Designing a minibinder against a fungal RNA polymerase subunit

A phenylalanine flanked by proline and arginine sits in a loop of our target, a subunit of a fungal DNA-directed RNA polymerase. The site it belongs to mixes loops with strands, and hydrophobic side chains with charged ones.

Target sequence: MYTLVTLADVVQIQPTEFSKPSMRSIEDYINAKYADKVIHKVGLCVGFHSLMSASEGLIGHGTGTVNVNVDFRLIVFRPFRGEIIRATITRADVSGLTLSADFFEDIHVPLNLMFEDTEWKQDDSGQWAYIWKTDDGEGGVNEFYFDVAETCMVRVEEEVWTDVSPDALRSQSYANEEEEENAKRMAPYLIRGSMMHAGLGPTLWWAGEEAVAEEDTAMNGT

Starting minibinder, 65 residues long: MKIPNPTPEEIHEIFETYSGEEIRELFEDNGWYLYVAFNGETQVHDADGEKLAVLSDDDLDKQYQ

Computed backbone of the complex, before any changes:
Amino acid sequence: MYTLVTLADVVQIQPTEFSKPSMRSIEDYINAKYADKVIHKVGLCVGFHSLMSASEGLIGHGTGTVNVNVDFRLIVFRPFRGEIIRATITRADVSGLTLSADFFEDIHVPLNLMFEDTEWKQDDSGQWAYIWKTDDGEGGVNEFYFDVAETCMVRVEEEVWTDVSPDALRSQSYANEEEEENAKRMAPYLIRGSMMHAGLGPTLWWAGEEAVAEEDTAMNGT
Amino acid sequence: MKIPNPTPEEIHEIFETYSGEEIRELFEDNGWYLYVAFNGETQVHDADGEKLAVLSDDDLDKQYQ
């Protein structure tokens, strides 16, 4: 899920930061520059991990700033295909479930990647939900809800990369300003996941003594 | 598994042959790491910082498919 990636960059230290330890100045610069950045085909930057090397500082012309060449490690988020992620449902709508894992909010599970016989419908209170229906073994059904705020296990099925750099956006042809604004709002990195195998979905469904649907568990094949 | 002094061809064969999880284990066993150069290249480096190979976009996609 999280990996270390090594990067090269030039850190610019302002005179106002000369009272800080040089490691802290480098860390602050890197975190400010890379916070929430997606490096295309590499991953989502999470934060500074460690400094591998730093050059001696070079003073910039006319500014009094110090430029330091660095090699450093970032923590990046990029799960492997088939990896199982612990995530929390943040939204449910007609397009599917949206989930978050820590600070990464762009995990999506569409209906066709949920358990078979899952439906998007209103419950008795009129609230819309995804509901998985299972045979109770007696001619009736058990209903399992995908509730917002539930912790789930999600299998990574697909990654969607969208290049939202200014250069890539400028190279696109848009029919209107609204379409251009929507393209700028596209998530640069999206995970499409599934909840269609035993052990996936809300974790409470699979807890032994804590199972959510204790009346009947057609999922277990009993 | 340790693979001392791999050639670029051996690195590329690993990316063709193994799953992403197996590649991660090989990286851990050998101290290899990914290095994103300022020019946009993604490189494989050994524990001493020596460049072992340059990865293509195709190699990167395979690792995560």

Every structure described here, and every effect on binding, is a computed prediction rather than a measurement. Each variant is compared with the parent sequence, meaning the best design so far.

1. What happens if we change binder valine 36 to isoleucine? This strand residue rests against target Leu7 and forms backbone hydrogen bonds with Thr6 and Ala8. Predicted binding is essentially unchanged, so valine stays. Isoleucine keeps those interactions and also reaches target Val5, Ile39 and Val42, suggesting room for an extra methyl group but little reward for it.

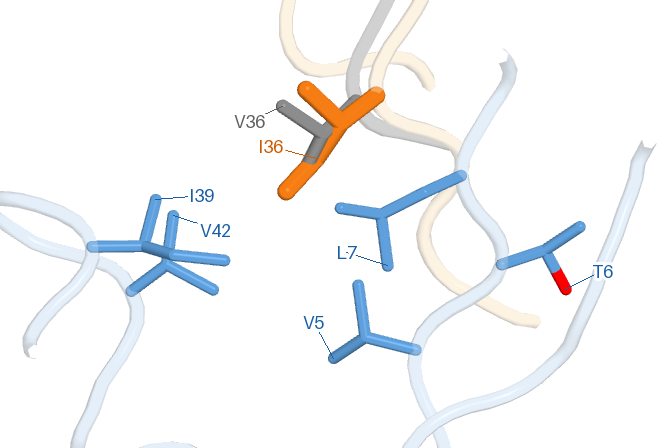
Valine 36 (gray) to isoleucine (orange), with target Val5, Thr6, Leu7, Ile39 and Val42 in blue. Here and below, any dashes link polar atoms that lie close in one sampled model; the text counts only contacts that most of the models share.

2. How about leucine 34 to phenylalanine, on the same binder strand? The leucine pairs its backbone with target Thr6. The variant is a poorer predicted binder and is set aside. It cannot be placed reliably on the target, so the contacts offer no explanation.

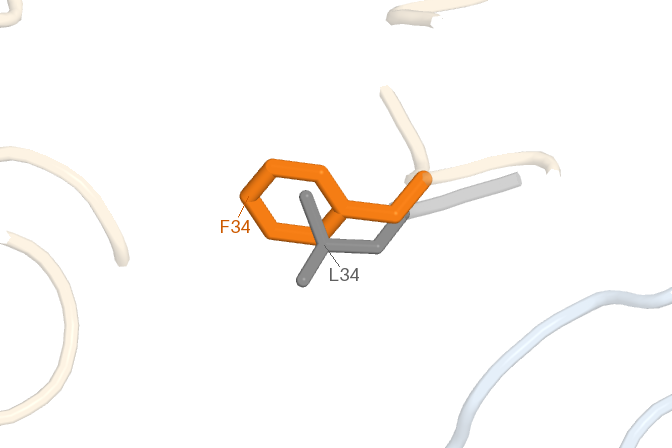
Leucine 34 to phenylalanine, with no target residue near enough to show.

3. Next door, binder Tyr35 lies against target Thr6, Ala8 and Asp71, hydrogen bonding to the aspartate. What follows from changing tyrosine 35 to phenylalanine? The calculation disfavors it, and tyrosine remains. No dependable binding arrangement emerges, but since only the hydroxyl is removed, losing its bond to Asp71 is the likely cause.

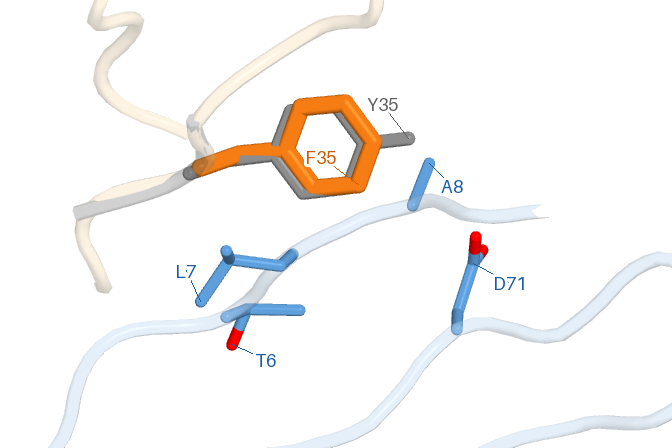
Tyrosine 35 to phenylalanine, beside target Thr6, Leu7, Ala8 and Asp71.

4. In the binder's second helix, Arg24 leans on target Phe80. What would you expect from arginine 24 to phenylalanine? This variant is predicted to bind more tightly and becomes the parent sequence. The ring keeps the Phe80 contact and adds target Met1 and Thr3, while binder Glu21 also settles against Phe80. A largely nonpolar patch probably suits an aromatic neighbor better than a charged one.

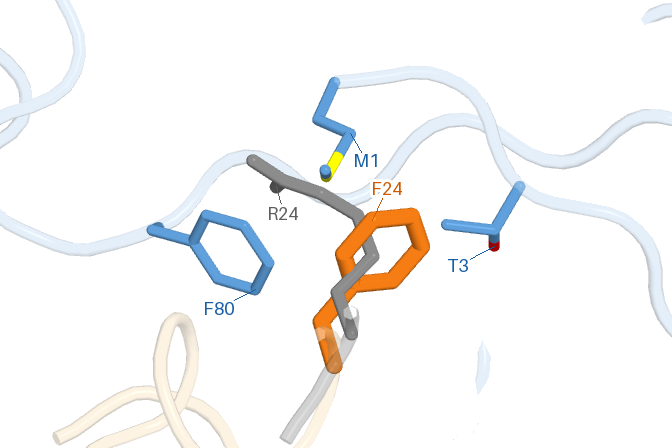
Arginine 24 to phenylalanine, with target Met1, Thr3 and Phe80.

5. Binder Gln63, in the third helix, only grazes target Arg78 and Phe80. How does glutamine 63 to tryptophan fare? It is predicted to destabilize the complex and is dropped. Although binder Phe38 gains contact with target Ala8, the tryptophan merely brushes Phe80, perhaps leaving its large ring with little to cover it.

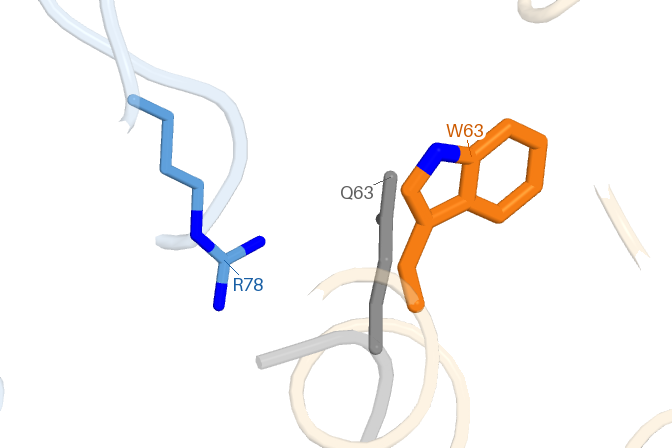
Glutamine 63 to tryptophan, near target Arg78.

6. And tyrosine 64 to phenylalanine, one step along that helix? The tyrosine contacts target Arg78, Pro79, Phe80 and Glu159, and shares a backbone hydrogen bond with Arg81. The result is a better predicted binder, which we carry forward. Phenylalanine keeps the backbone bond and trades Arg78 for packing against Arg81, Val156, Glu157 and Glu158, while binder Tyr35 loses touch with target Ala8. Without a hydroxyl to accommodate, the ring seems to fit more snugly between the target's loop and strand.

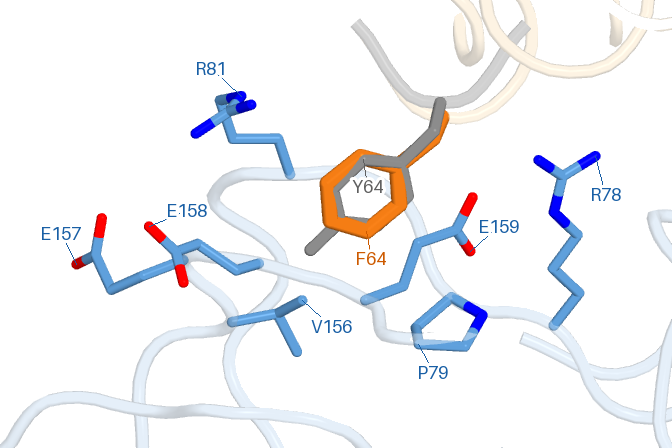
Tyrosine 64 to phenylalanine, among target Arg78, Pro79, Arg81 and Val156 through Glu159.

7. Does changing aspartate 57 to glutamate matter? This residue of the binder's third helix just skims target His40 and Lys41. The calculation has no real preference, and the parent sequence stands. The longer side chain does lie against Lys41, but its added flexibility may offset any benefit.

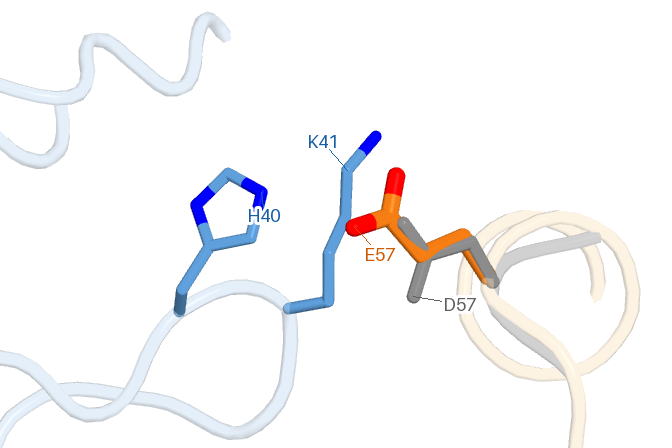
Aspartate 57 to glutamate, with target His40 and Lys41.

8. In a binder loop, Phe38 sits against target Asp9 and Val10. What does phenylalanine 38 to leucine do? It is predicted to stabilize the complex and joins the parent sequence. Leucine holds both contacts and adds target Ala8, which binder Tyr35 also regains. The smaller, branched side chain plausibly lets this region sit closer to the target strand.

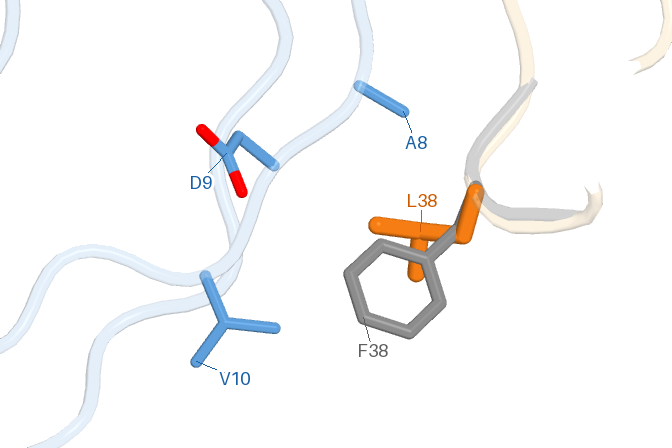
Phenylalanine 38 to leucine, alongside target Ala8, Asp9 and Val10.

9. Back in the third helix, binder Leu60 presses on target Lys41, and its backbone hydrogen bonds to Arg78. What if we change leucine 60 to asparagine? The variant is predicted to bind far more weakly, so leucine is retained. Asparagine finds no lasting contact, the binder shifts, and its Asp61 and Phe64 no longer rest on target Lys41 and Arg81, respectively. Leucine probably braces the helix against the hydrocarbon stem of the lysine, as a short polar amide cannot.

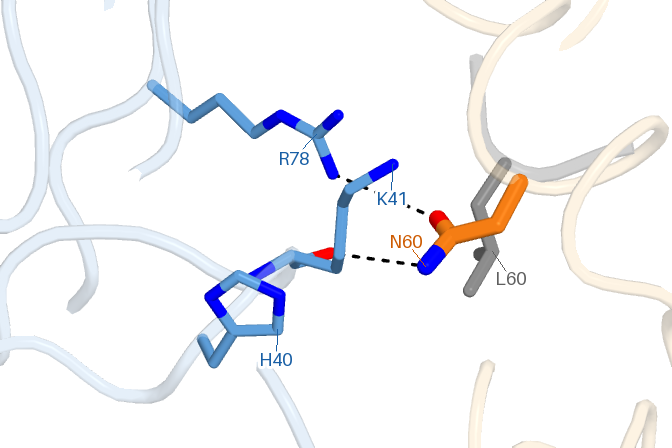
Leucine 60 to asparagine, with target His40, Lys41 and Arg78.

10. What about tyrosine 35 to threonine, replacing the strand residue that covers target Thr6 and Ala8 and bonds to Asp71? We get a poorer predicted binder and discard it. The binder docks differently, with threonine only glancing off target Thr3, Leu4 and Arg73. Threonine has a hydroxyl too, but is presumably too short to deliver it to Asp71.

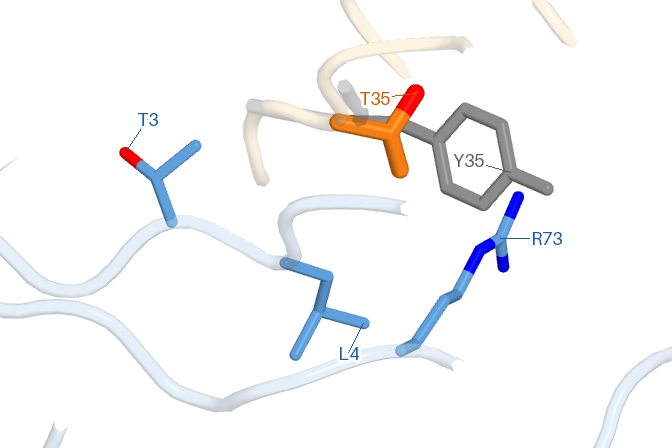
Tyrosine 35 to threonine, with the old binder overlaid on the new pose near target Thr3, Leu4 and Arg73.

11. Binder Phe64 now lies between target Pro79 through Arg81 and Val156 through Glu159. With Leu38 in place, what comes of changing phenylalanine 64 to tyrosine? The reversal is disfavored by the calculation, so phenylalanine stays. Tyrosine keeps the backbone bond and recovers Arg78 but loses Glu157, again suggesting that the hydroxyl is awkward to accommodate here.

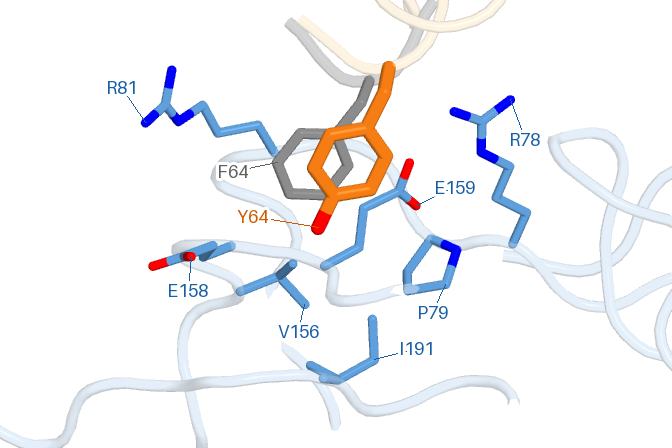
Phenylalanine 64 to tyrosine, among target Arg78, Pro79, Arg81, Val156, Glu158, Glu159 and Ile191.

12. On the binder strand, Tyr33 touches target Thr6. How would tyrosine 33 to leucine compare? The two are about equal as predicted binders, and we keep the parent sequence. Leucine meets target Leu4 and Arg73 instead, while binder Tyr35 loses its Ala8 contact, so gains and losses may cancel.

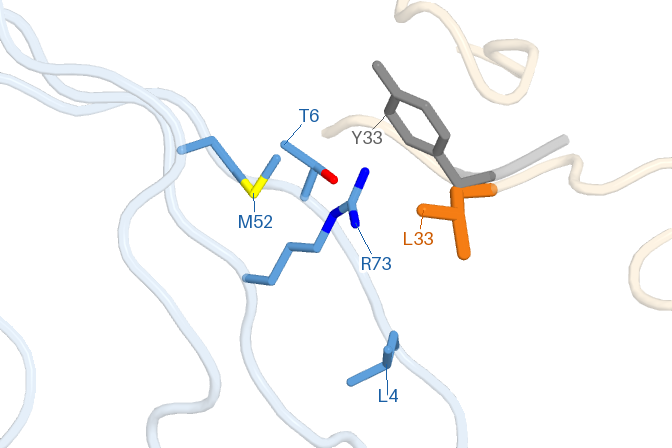
Tyrosine 33 to leucine, with target Leu4, Thr6, Met52 and Arg73.

13. What if we move a branch point, changing leucine 38 to isoleucine where the binder loop meets target Ala8, Asp9 and Val10? Predicted binding holds about level, and leucine stays. Isoleucine keeps Ala8 and Asp9 but not Val10. Both aliphatic residues reach Ala8, which may matter more than their exact shape.

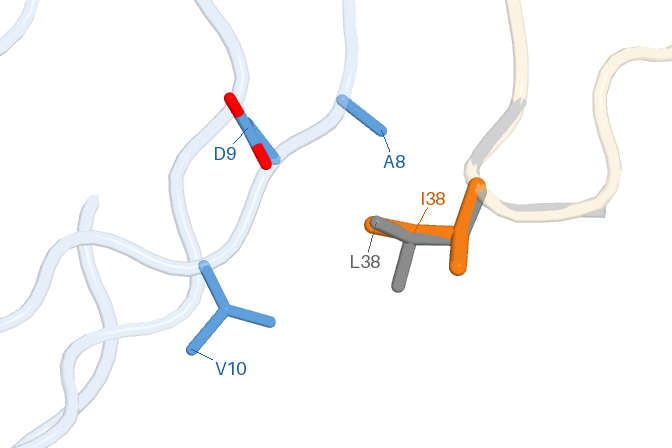
Leucine 38 to isoleucine, beside target Ala8, Asp9 and Val10.

14. How does tyrosine 35 to glutamine turn out, putting an amide in place of the binder ring that meets target Thr6, Ala8 and Asp71? It is predicted to destabilize the complex greatly and is rejected. The binder adopts another orientation, with glutamine against target Leu4. Taken with phenylalanine and threonine, this suggests that the position needs ring and hydroxyl together.

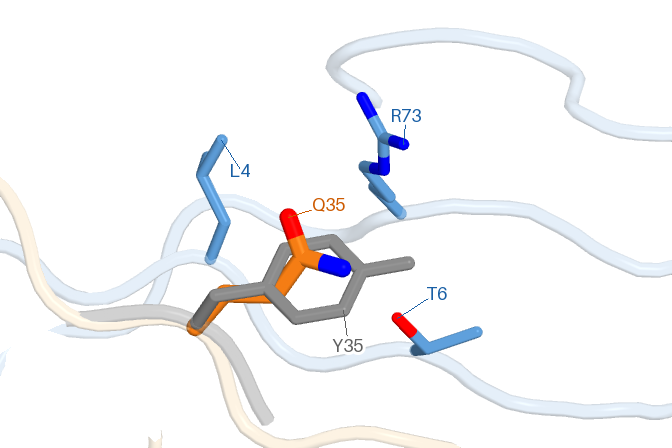
Tyrosine 35 to glutamine, with the old binder overlaid on the new pose near target Leu4, Thr6 and Arg73.

15. What would you predict for glutamine 63 to aspartate, where the binder's third helix lightly touches target Arg78 and Phe80? The variant is predicted to bind more weakly, and glutamine remains. Aspartate forms a salt bridge with Arg78, and binder Asp61 no longer sits near the like charge of target Glu159, but binder Phe64 loses its backbone bond to target Arg81. The new ion pair may pull the helix end out of position.

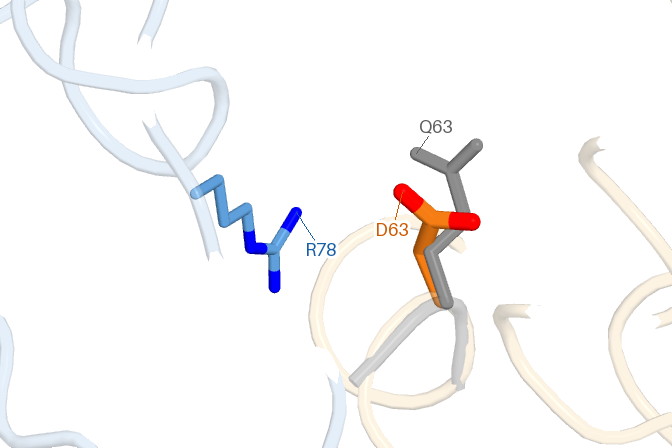
Glutamine 63 to aspartate, near target Arg78.

The best design carries arginine 24 to phenylalanine, phenylalanine 38 to leucine and tyrosine 64 to phenylalanine. It is a far better predicted binder than the start, and its interface is modelled with confidence.

Final sequence: MKIPNPTPEEIHEIFETYSGEEIFELFEDNGWYLYVALNGETQVHDADGEKLAVLSDDDLDKQFQ

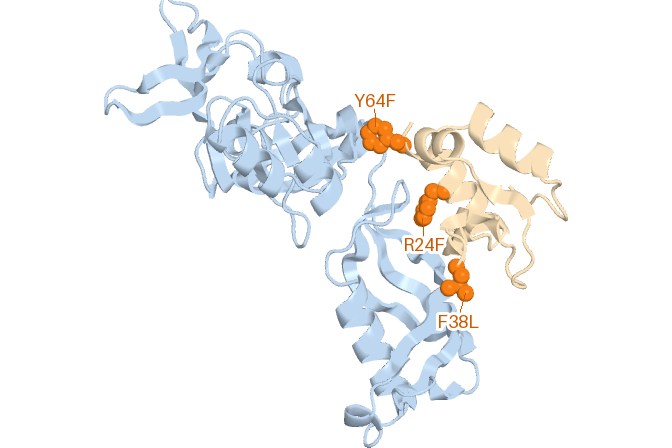
The final complex, with the target pale blue, the binder pale orange and the substituted side chains as orange spheres.

So what does this target want? The predictions favor a binder strand whose residues 34 and 36 pair with the backbone of target Thr6 and Ala8, with tyrosine at 35 reaching Asp71. Around it they favor hydrophobic side chains: phenylalanine at 24 against target Met1 and Phe80, leucine or isoleucine at 38 by Ala8, leucine at 60 on Lys41, and phenylalanine at 64 between Pro79 and Val156. Binder positions 33, 36 and 57 tolerate the alternatives tried. The calculations argue against replacing Tyr35, and against phenylalanine at 34, a small polar residue at 60, tryptophan or aspartate at 63, and a hydroxyl on the ring at 64.